Q: What are the target and the starting design?

A: The target is a PaaI family thioesterase from Novosphingobium: MILRCEGERSARVRLLDVERRHSNLHGNIHGGVTLAFIDVAMFATTFSVLGPEIYGAVTLDLHNQFIGAGLIGKPLDVVCEVMRETGRMVFLRGTVEQDDNLVSSFLGTLRKPSAR

The starting design is an 82-residue minibinder: QKKLSPALFIVALMIRLANAVAAIAKANGGEDKEVVKAILEDLIESLEEMLSSGDDAYNSKEFKKEAKKAIKYFRKLIKELN

Here is the predicted structure of the unmutated complex.
């Protein structure tokens, strides 16, 4: 899993950069695995933008549209952007991509921990 | 004290992902087990690369301890999926 900042408010998170390690694997990635990866990518992206104040946040919602099949023979990328942050909320959007193939698009919301 | 370095937060996120995908593999089996093992191996290799990099971000004793624990845990998850 590789995290790369791609702007002040966005990041790219890559999974399964394993072409040489798993060249005999084939088939589709289960949608639940993709959703778990999106959730992690939302936290990783928000940490890269906001830093430690995201510690203890929880996912309030994730709306995802599956568009194309995710394939295990290729790296899986989440491109994620922080749309807005408030005192209690972080609003995110992004895509899941493999090369030029769109696997899904999503919106998400994280709730920041209570300040104390 | 809320002191969690960037490197330790990445390890925590890897563990979060590993737990979620392992649960899916246990519920579904078959081809999902092979995909999830590949994900867990990718996480292990990422941690091993961090440990060997010489980068100051990954050089603390605390990071090395937690990364090695995560590697052991991911190998255990892979073994349980066999």
């Amino acid at each position: 899993m590789i995290l790369r900042c791609e702007g002040e408010r966005s990041a790219r998170v890559r999974l399964l950069d394993v072409e040489r390690r798993h060249s005999n694997l084939h088939g589709n990635i289960h949608g639940g695995v993709t959703l778990a990866f999106i959730d992690v990518a939302m936290f990783a992206t928000t940490f890269s933008v906001l830093g430690p104040e995201i510690y203890g946040a929880v996912t309030l919602d994730l709306h995802n549209q599956f568009i194309g099949a995710g394939l295990i023979g290729k790296p899986l990328d989440v491109v994620c952007e922080v749309m807005r942050e408030t005192g209690r909320m972080v609003f995110l959007r992004g895509t899941v991509e493999q090369d030029d193939n769109l696997v899904s698009s999503f919106l998400g919301t994280l709730r920041k921990p209570s300040a104390r | 004290q809320k002191k969690l370095s960037p490197a330790l937060f990445i390890v925590a996120l890897m563990i979060r992902l590993a737990n979620a995908v392992a649960a899916i593999a246990k519920a579904n089996g078959g081809e999902d087990k092979e995909v999830v093992k590949a994900i867990l191996e990718d996480l292990i290799e990422s941690l091993e690369e961090m440990l060997s990099s010489g980068d100051d971000a990954y050089n603390s004793k605390e990071f090395k301890k937690e990364a090695k624990k995560a590697i052991k845990y991911f190998r255990k998850l892979i073994k349980e999926l066999n």

Every structure and outcome here is computed, not measured.

Q: How does the binder sit?

A: Its first helix lays Phe9, Leu13, Leu17, Val21 and Ile24 along a largely nonpolar target surface running from Phe47 to Val33, while its Arg16 pairs with target Asp39. On its second helix, Asp42 hydrogen-bonds to the backbone of target Met1, Leu16 and Asp17. Each round makes swaps in the incumbent, the best design so far.

Q: Does p.Val21Glu/p.Glu45Lys leave the target bound more firmly than the starting design does?

A: No, far less firmly, the prediction says. No reliable pose emerges, so reasons are inferences. Glu21 puts a charge where valine rested against target Val33, and Lys45 replaces a salt bridge to target Arg21 with likely repulsion.

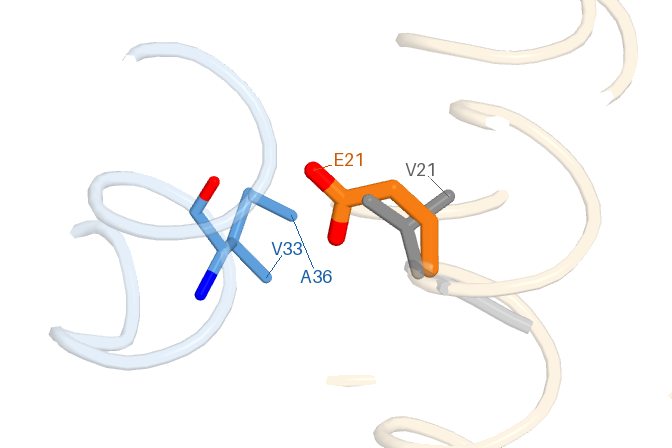
The p.Val21Glu swap, overlaid on the earlier pose by target Val33 and Ala36, with the old side chain gray, the new orange and target residues blue. The close-ups each come from a single predicted structure, whose polar contacts are dashed; the discussion ignores those that don't recur across predictions.

Q: Does the p.Leu17Ala/p.Asp32Glu variant bind less well than the incumbent?

A: Yes, far less well in the model. Binder Leu17 fills the space among target Leu15, Ala36, Phe37 and Val40, whereas alanine only grazes the last two. Glu32 keeps its contact with target His30, so the emptied pocket is the likelier cause.

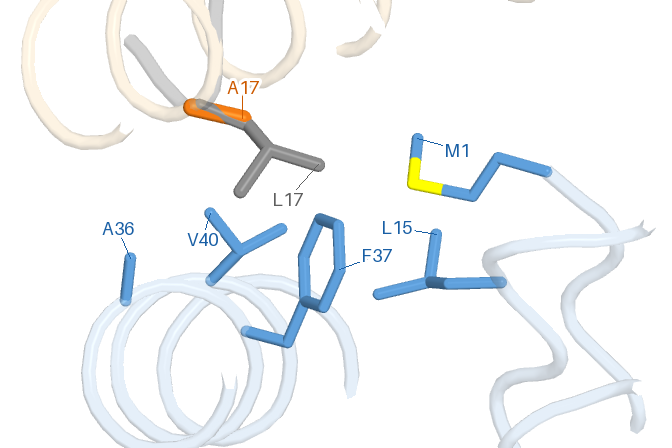
The p.Leu17Ala swap among target Leu15, Ala36, Phe37 and Val40.

Q: Give a verdict on p.Arg16Lys/p.Val35Gln: tighter, looser or the same?

A: Tighter, as predicted, and this becomes the incumbent. Lys16 keeps the salt bridge to target Asp39 but leaves target Phe43. Gln35 still touches target Ile72, and its amide adds hydrogen bonds, impossible for valine's side chain, to the backbone of target Asn28 and His30. Either swap could be responsible.

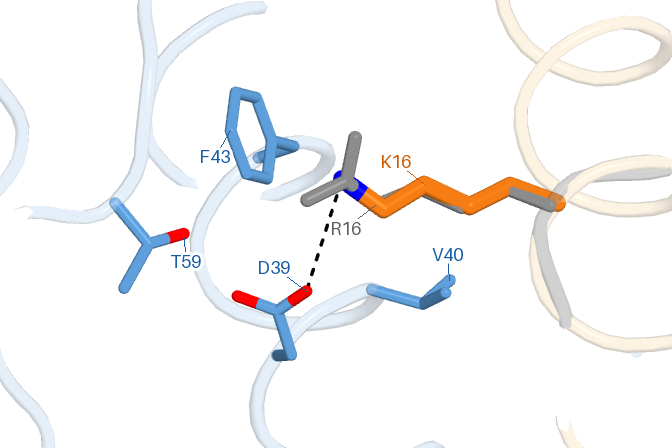
The p.Arg16Lys swap near target Asp39, Val40 and Phe43.

Q: Does p.Leu4Ile/p.Leu13Phe improve binding?

A: No, predicted binding is far worse. Ile4, in the binder's opening loop, trades target Tyr55 for Pro52. Phe13 adds target Phe47 to leucine's partners, Phe43 and Ala44, but binder Phe9 loses target Phe43 and binder Asp42 loses hydrogen bonds. The ring may crowd its neighbours.

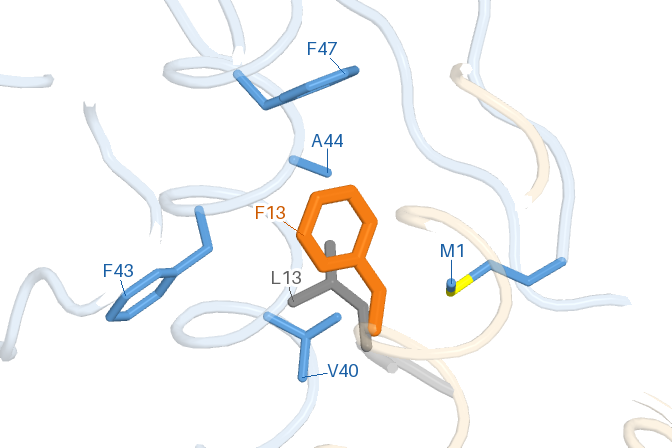
The p.Leu13Phe swap beside target Phe43, Ala44 and Phe47.

Q: Is the target held more firmly with p.Glu45Asp/p.Glu49Gln?

A: No, about as firmly in the prediction, so the incumbent stays. Asp45 moves from target Arg20 to a salt bridge with Arg21, while Gln49 exchanges a salt bridge to target Arg20 for a hydrogen bond. These polar changes on the second helix may offset each other.

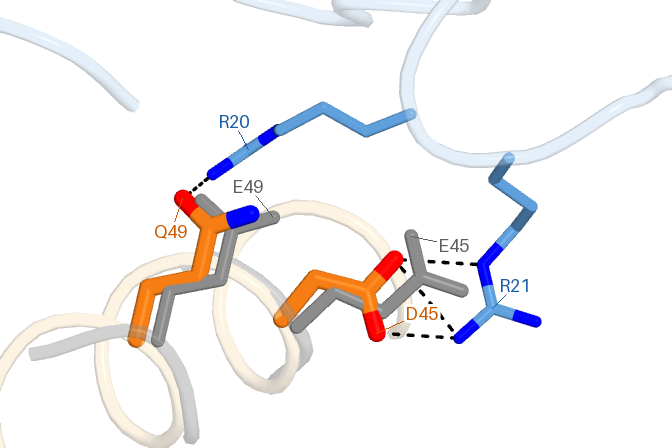
The p.Glu45Asp/p.Glu49Gln swaps with target Arg20 and Arg21.

Q: Does p.Pro6Ala/p.Leu43Val bind less well?

A: Yes, it is modelled to bind far less well. Ala6 still meets target Phe47, and Val43 gives up only leucine's faint contact with target Met1 and Leu15. Binder Asp42 loses its bond to target Asp17, but these small changes hardly explain so large a drop.

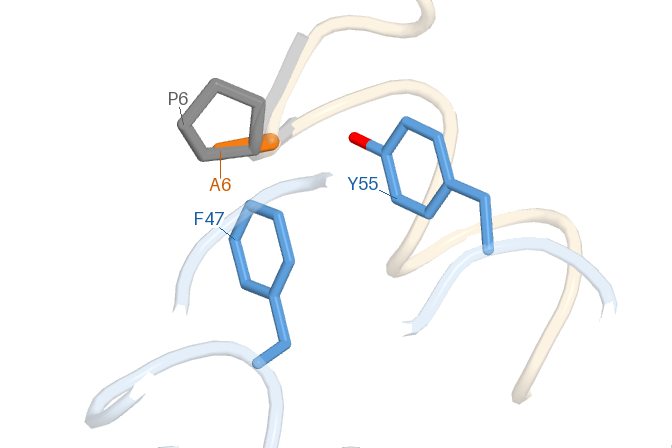
The p.Pro6Ala swap near target Phe47 and Tyr55.

Q: What is the verdict on p.Phe9Tyr/p.Ile10Phe?

A: Tighter by prediction, making it the new incumbent. Tyr9 keeps target Phe47 and exchanges Phe43 for Ile54 and Tyr55. Phe10 settles against target Met1 and Leu3, which isoleucine scarcely reaches. Binder Leu4 and Ser5 also gain backbone hydrogen bonds to target Tyr55. Fuller coverage of this nonpolar patch plausibly helps, though the credit cannot be divided.

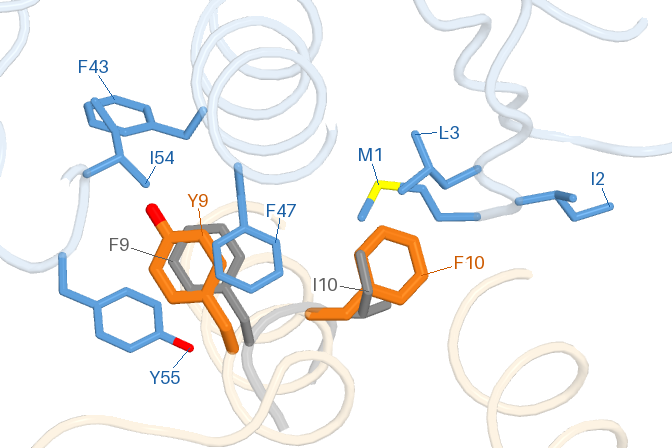
The p.Phe9Tyr/p.Ile10Phe swaps with target Met1, Leu3, Phe47, Ile54 and Tyr55.

Q: Does p.Leu4Val/p.Glu49Ala make it bind better?

A: No, predicted binding stays about the same, and neither swap is kept. Val4 preserves both the packing and the backbone hydrogen bond with target Tyr55. Binder position 49 now has no lasting target contact as either glutamate or alanine.

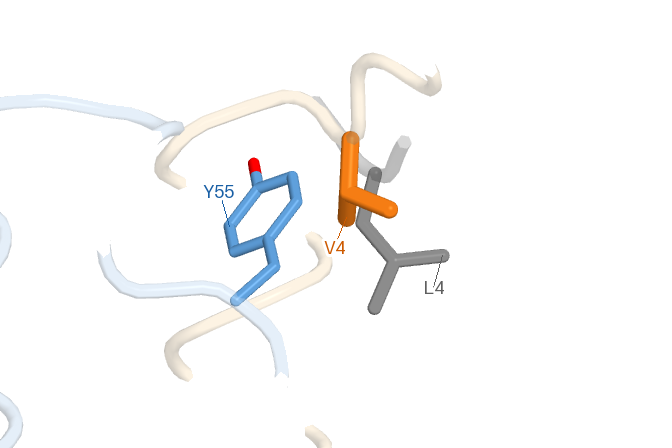
The p.Leu4Val swap beside target Tyr55.

Q: Does p.Leu4Ile/p.Lys16Arg give a firmer hold than the incumbent?

A: No, the computed hold is weaker. Ile4 touches target Phe47 and Tyr55, but it and binder Ser5 lose their backbone bonds to Tyr55. Arg16 keeps the salt bridge to target Asp39 and regains target Phe43, without a net benefit for the pair.

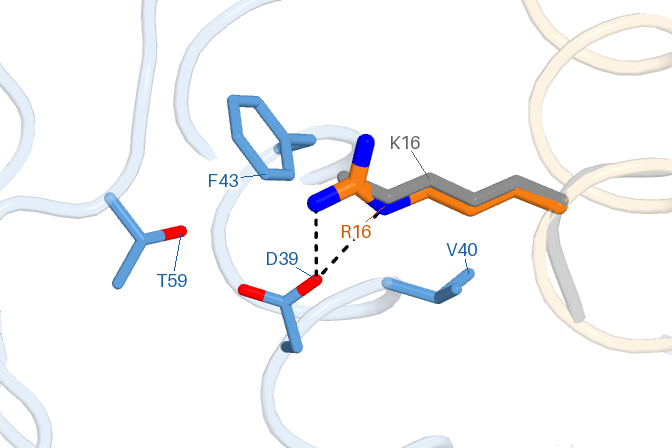
The p.Lys16Arg swap near target Asp39, Val40 and Phe43.

Q: Does the p.Lys16Arg/p.Ala38Gly variant bind less well?

A: Yes, less well in the model. Arg16 again adds target Phe43. Gly38 loses alanine's light touch on target Leu16 and Leu25 and may loosen the second helix; nearby, binder Gln35 loses its bond to target Asn28. Both returns to arginine fare worse, which hints at a preference for lysine without isolating it.

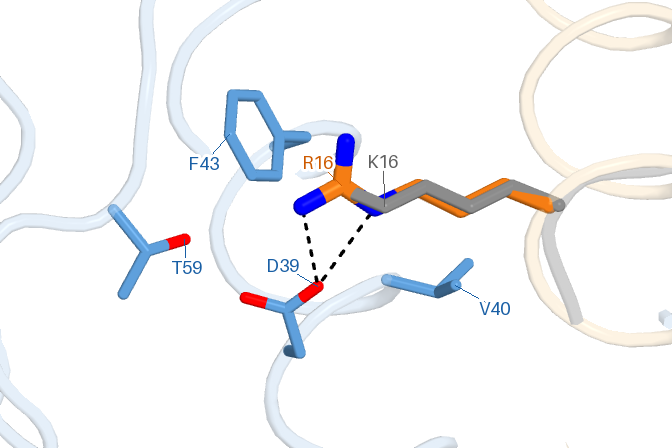
The p.Lys16Arg swap with target Asp39, Val40, Phe43 and Thr59.

Q: Tighter, looser or the same for p.Phe10Ile/p.Leu13Pro?

A: Far looser, as computed. Ile10 leaves target Leu3 and only brushes Met1. Pro13 still touches target Phe43 and Ala44, but proline lacks the amide hydrogen a helix needs. Distortion could explain why the binder's opening residues lose their bonds to target Tyr55 and contact with Phe47.

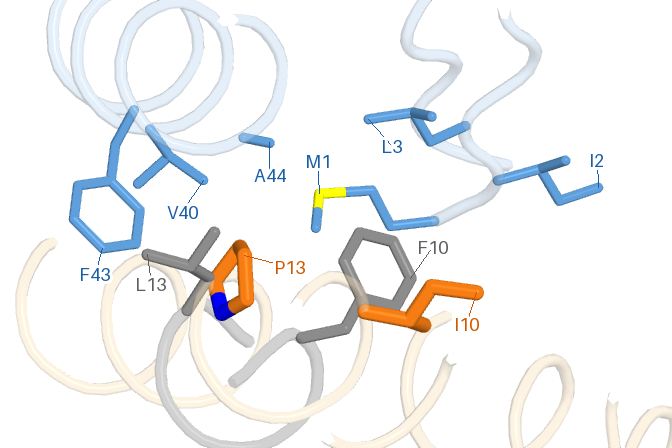
The p.Phe10Ile/p.Leu13Pro swaps near target Met1, Leu3, Phe43 and Ala44.

Q: Does p.Pro6Met/p.Ile24Val improve binding?

A: No, it is predicted to stay about level, so the incumbent stands. Met6 keeps target Phe47 and adds Leu3, while the smaller Val24 still covers target His30, Gly32 and Val33. Both sites seem to tolerate these nonpolar alternatives.

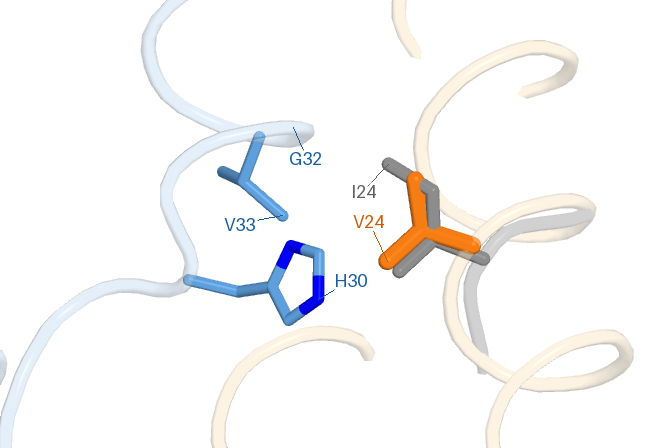
The p.Ile24Val swap against target His30, Gly32 and Val33.

Q: Is the target bound more firmly with p.Leu13Tyr/p.Asn28Gln?

A: No, less firmly in the prediction. Tyr13 extends beyond target Phe43 and Ala44 to Phe47, while binder Leu4 and Ser5 let go of target Tyr55, again suggesting crowding by a ring. The longer Gln28 also loses asparagine's hydrogen bond to target His30.

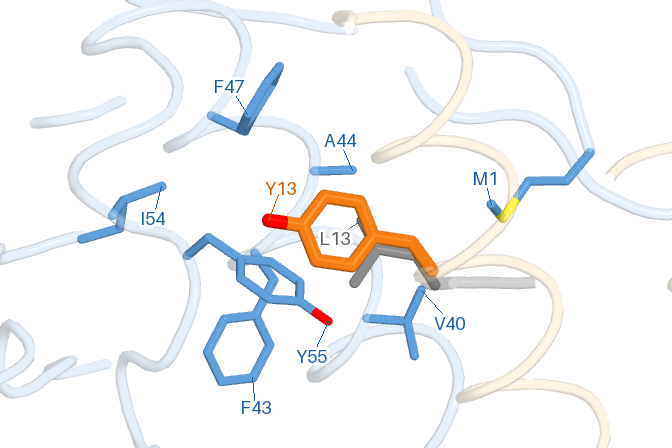
The p.Leu13Tyr swap near target Phe43, Ala44, Phe47 and Tyr55.

Q: Does p.Leu17Met/p.Asp42Phe bind less well than the incumbent?

A: Yes, far less well, the model says. Met17 stays in its pocket, trading target Leu15 for Val40. Phe42 lies against target Met1, Leu15, Leu16 and Val18, but its ring cannot make aspartate's hydrogen bonds to the target backbone, probably the greater loss.

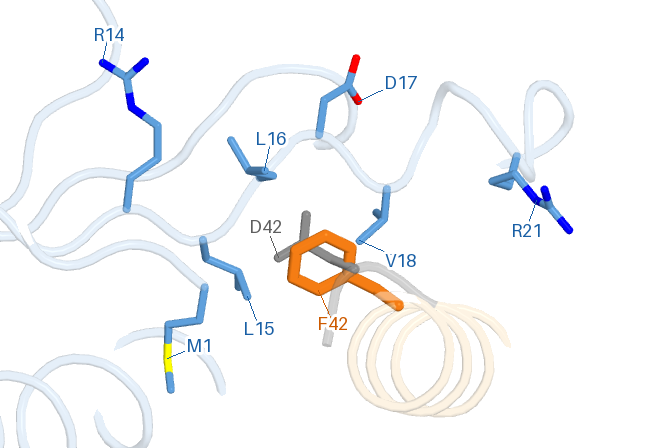
The p.Asp42Phe swap beside target Met1, Leu15, Leu16, Asp17 and Val18.

Q: What is the verdict on p.Asp42Phe/p.Leu43Trp?

A: Far looser in the prediction. Trp43 keeps target Met1 and adds packing and a hydrogen bond at target Leu15. Yet Phe42 again forfeits aspartate's bonds, and binder Ser46 loses its bond to target Met1. Nonpolar bulk seems a poor substitute for that network.

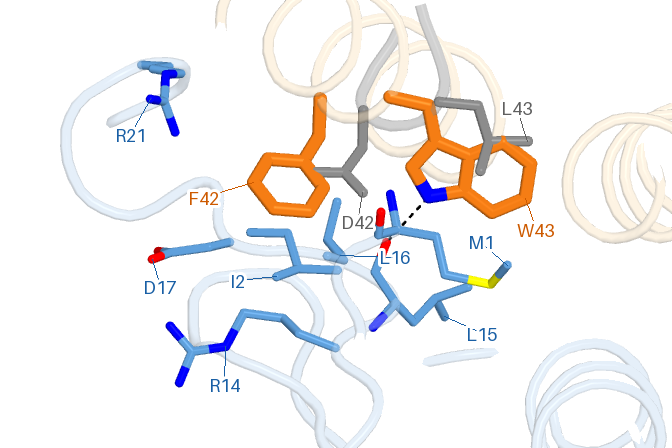
The p.Asp42Phe/p.Leu43Trp swaps with target Met1, Ile2, Leu15, Leu16 and Asp17.

Q: Does p.Leu13Ile/p.Ile39Ser make it bind better?

A: No, predicted binding is far worse, with no trustworthy pose to inspect. Serine is small and polar where binder Ile39 covers target Leu15 and Leu16. Isoleucine branches nearer the backbone than binder Leu13 and may fit target Phe43 and Ala44 poorly.

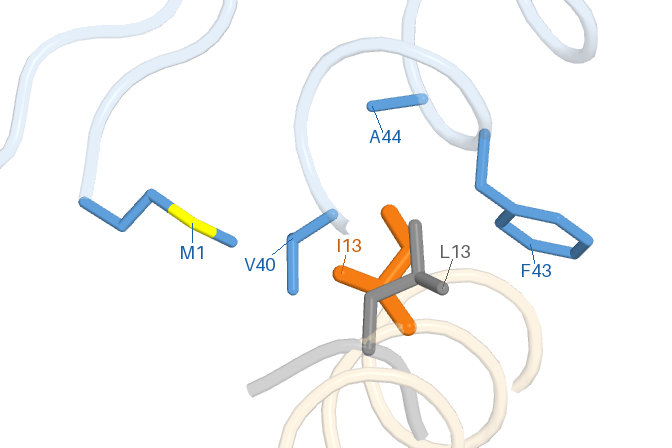
The p.Leu13Ile swap near target Val40, Phe43 and Ala44.

Q: Does p.Lys16Ile/p.Leu17Asp hold the target more firmly?

A: No, far less firmly by prediction, and the model cannot place the binder with confidence. Ile16 has no charge to pair with target Asp39, and Asp17 would bury one among target Leu15, Ala36 and Phe37. Either mismatch could be costly.

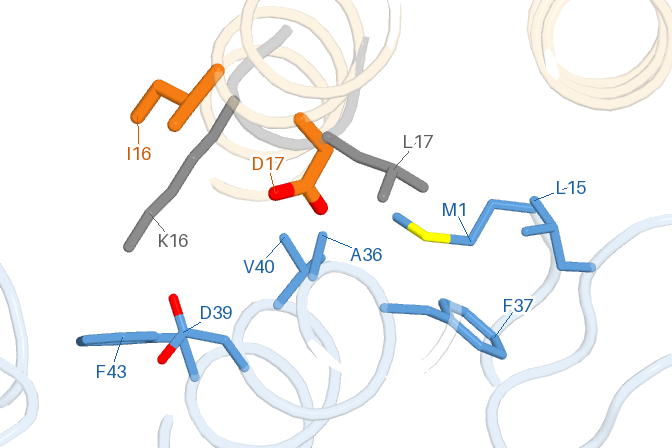
The p.Lys16Ile/p.Leu17Asp swaps, overlaid on the earlier pose by target Leu15, Ala36, Phe37 and Asp39.

Q: Does the p.Leu4Phe/p.Tyr9Phe variant bind less well?

A: Yes, less well as modelled. Phe4 still touches target Tyr55 but loses the backbone hydrogen bond. Phe9, lacking the hydroxyl, trades target Ile54 for Phe43. Either change may weaken this end of the interface.

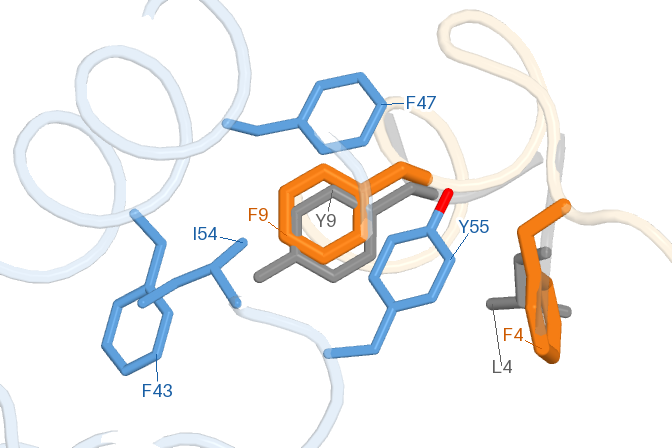
The p.Leu4Phe/p.Tyr9Phe swaps near target Phe43, Phe47, Ile54 and Tyr55.

Q: Which design is best overall?

A: The incumbent carrying p.Phe9Tyr/p.Ile10Phe/p.Arg16Lys/p.Val35Gln, which has a confidently modelled interface and is predicted to bind better than the start.

Its sequence is: QKKLSPALYFVALMIKLANAVAAIAKANGGEDKEQVKAILEDLIESLEEMLSSGDDAYNSKEFKKEAKKAIKYFRKLIKELN

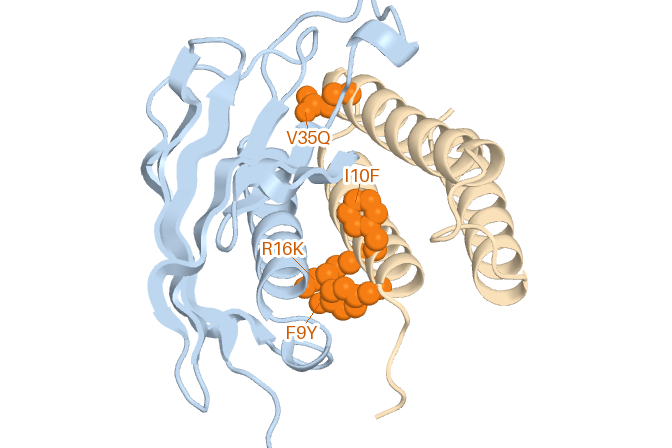
The final complex, with the target pale blue, the binder pale orange and the side chains that differ from the start as orange spheres.

Q: What does this target want from a binder?

A: Since the swaps come in pairs, individual preferences are inferred. The predictions favor a nonpolar face on the binder's first helix: Tyr9 by target Phe47, Ile54 and Tyr55, Phe10 over target Met1 and Leu3, Leu13 against target Phe43 and Ala44, Leu17 by target Phe37, and Val21 on target Val33. On the second helix, they favor Ile39 over target Leu15 and Leu16.

Around these, they favor well-placed polar groups: binder Lys16 for target Asp39, binder Asn28 for target His30, and binder Gln35 and Asp42 for the target's backbone. At binder position 4, leucine or valine can keep the backbone bond to target Tyr55. Binder positions 24 and 49 allow some latitude.

The predictions argue against charges at binder positions 17 and 21, shrinking 17 or 39, rings or proline at 13, and giving up the hydrogen bonds of binder Asp42 for nonpolar bulk.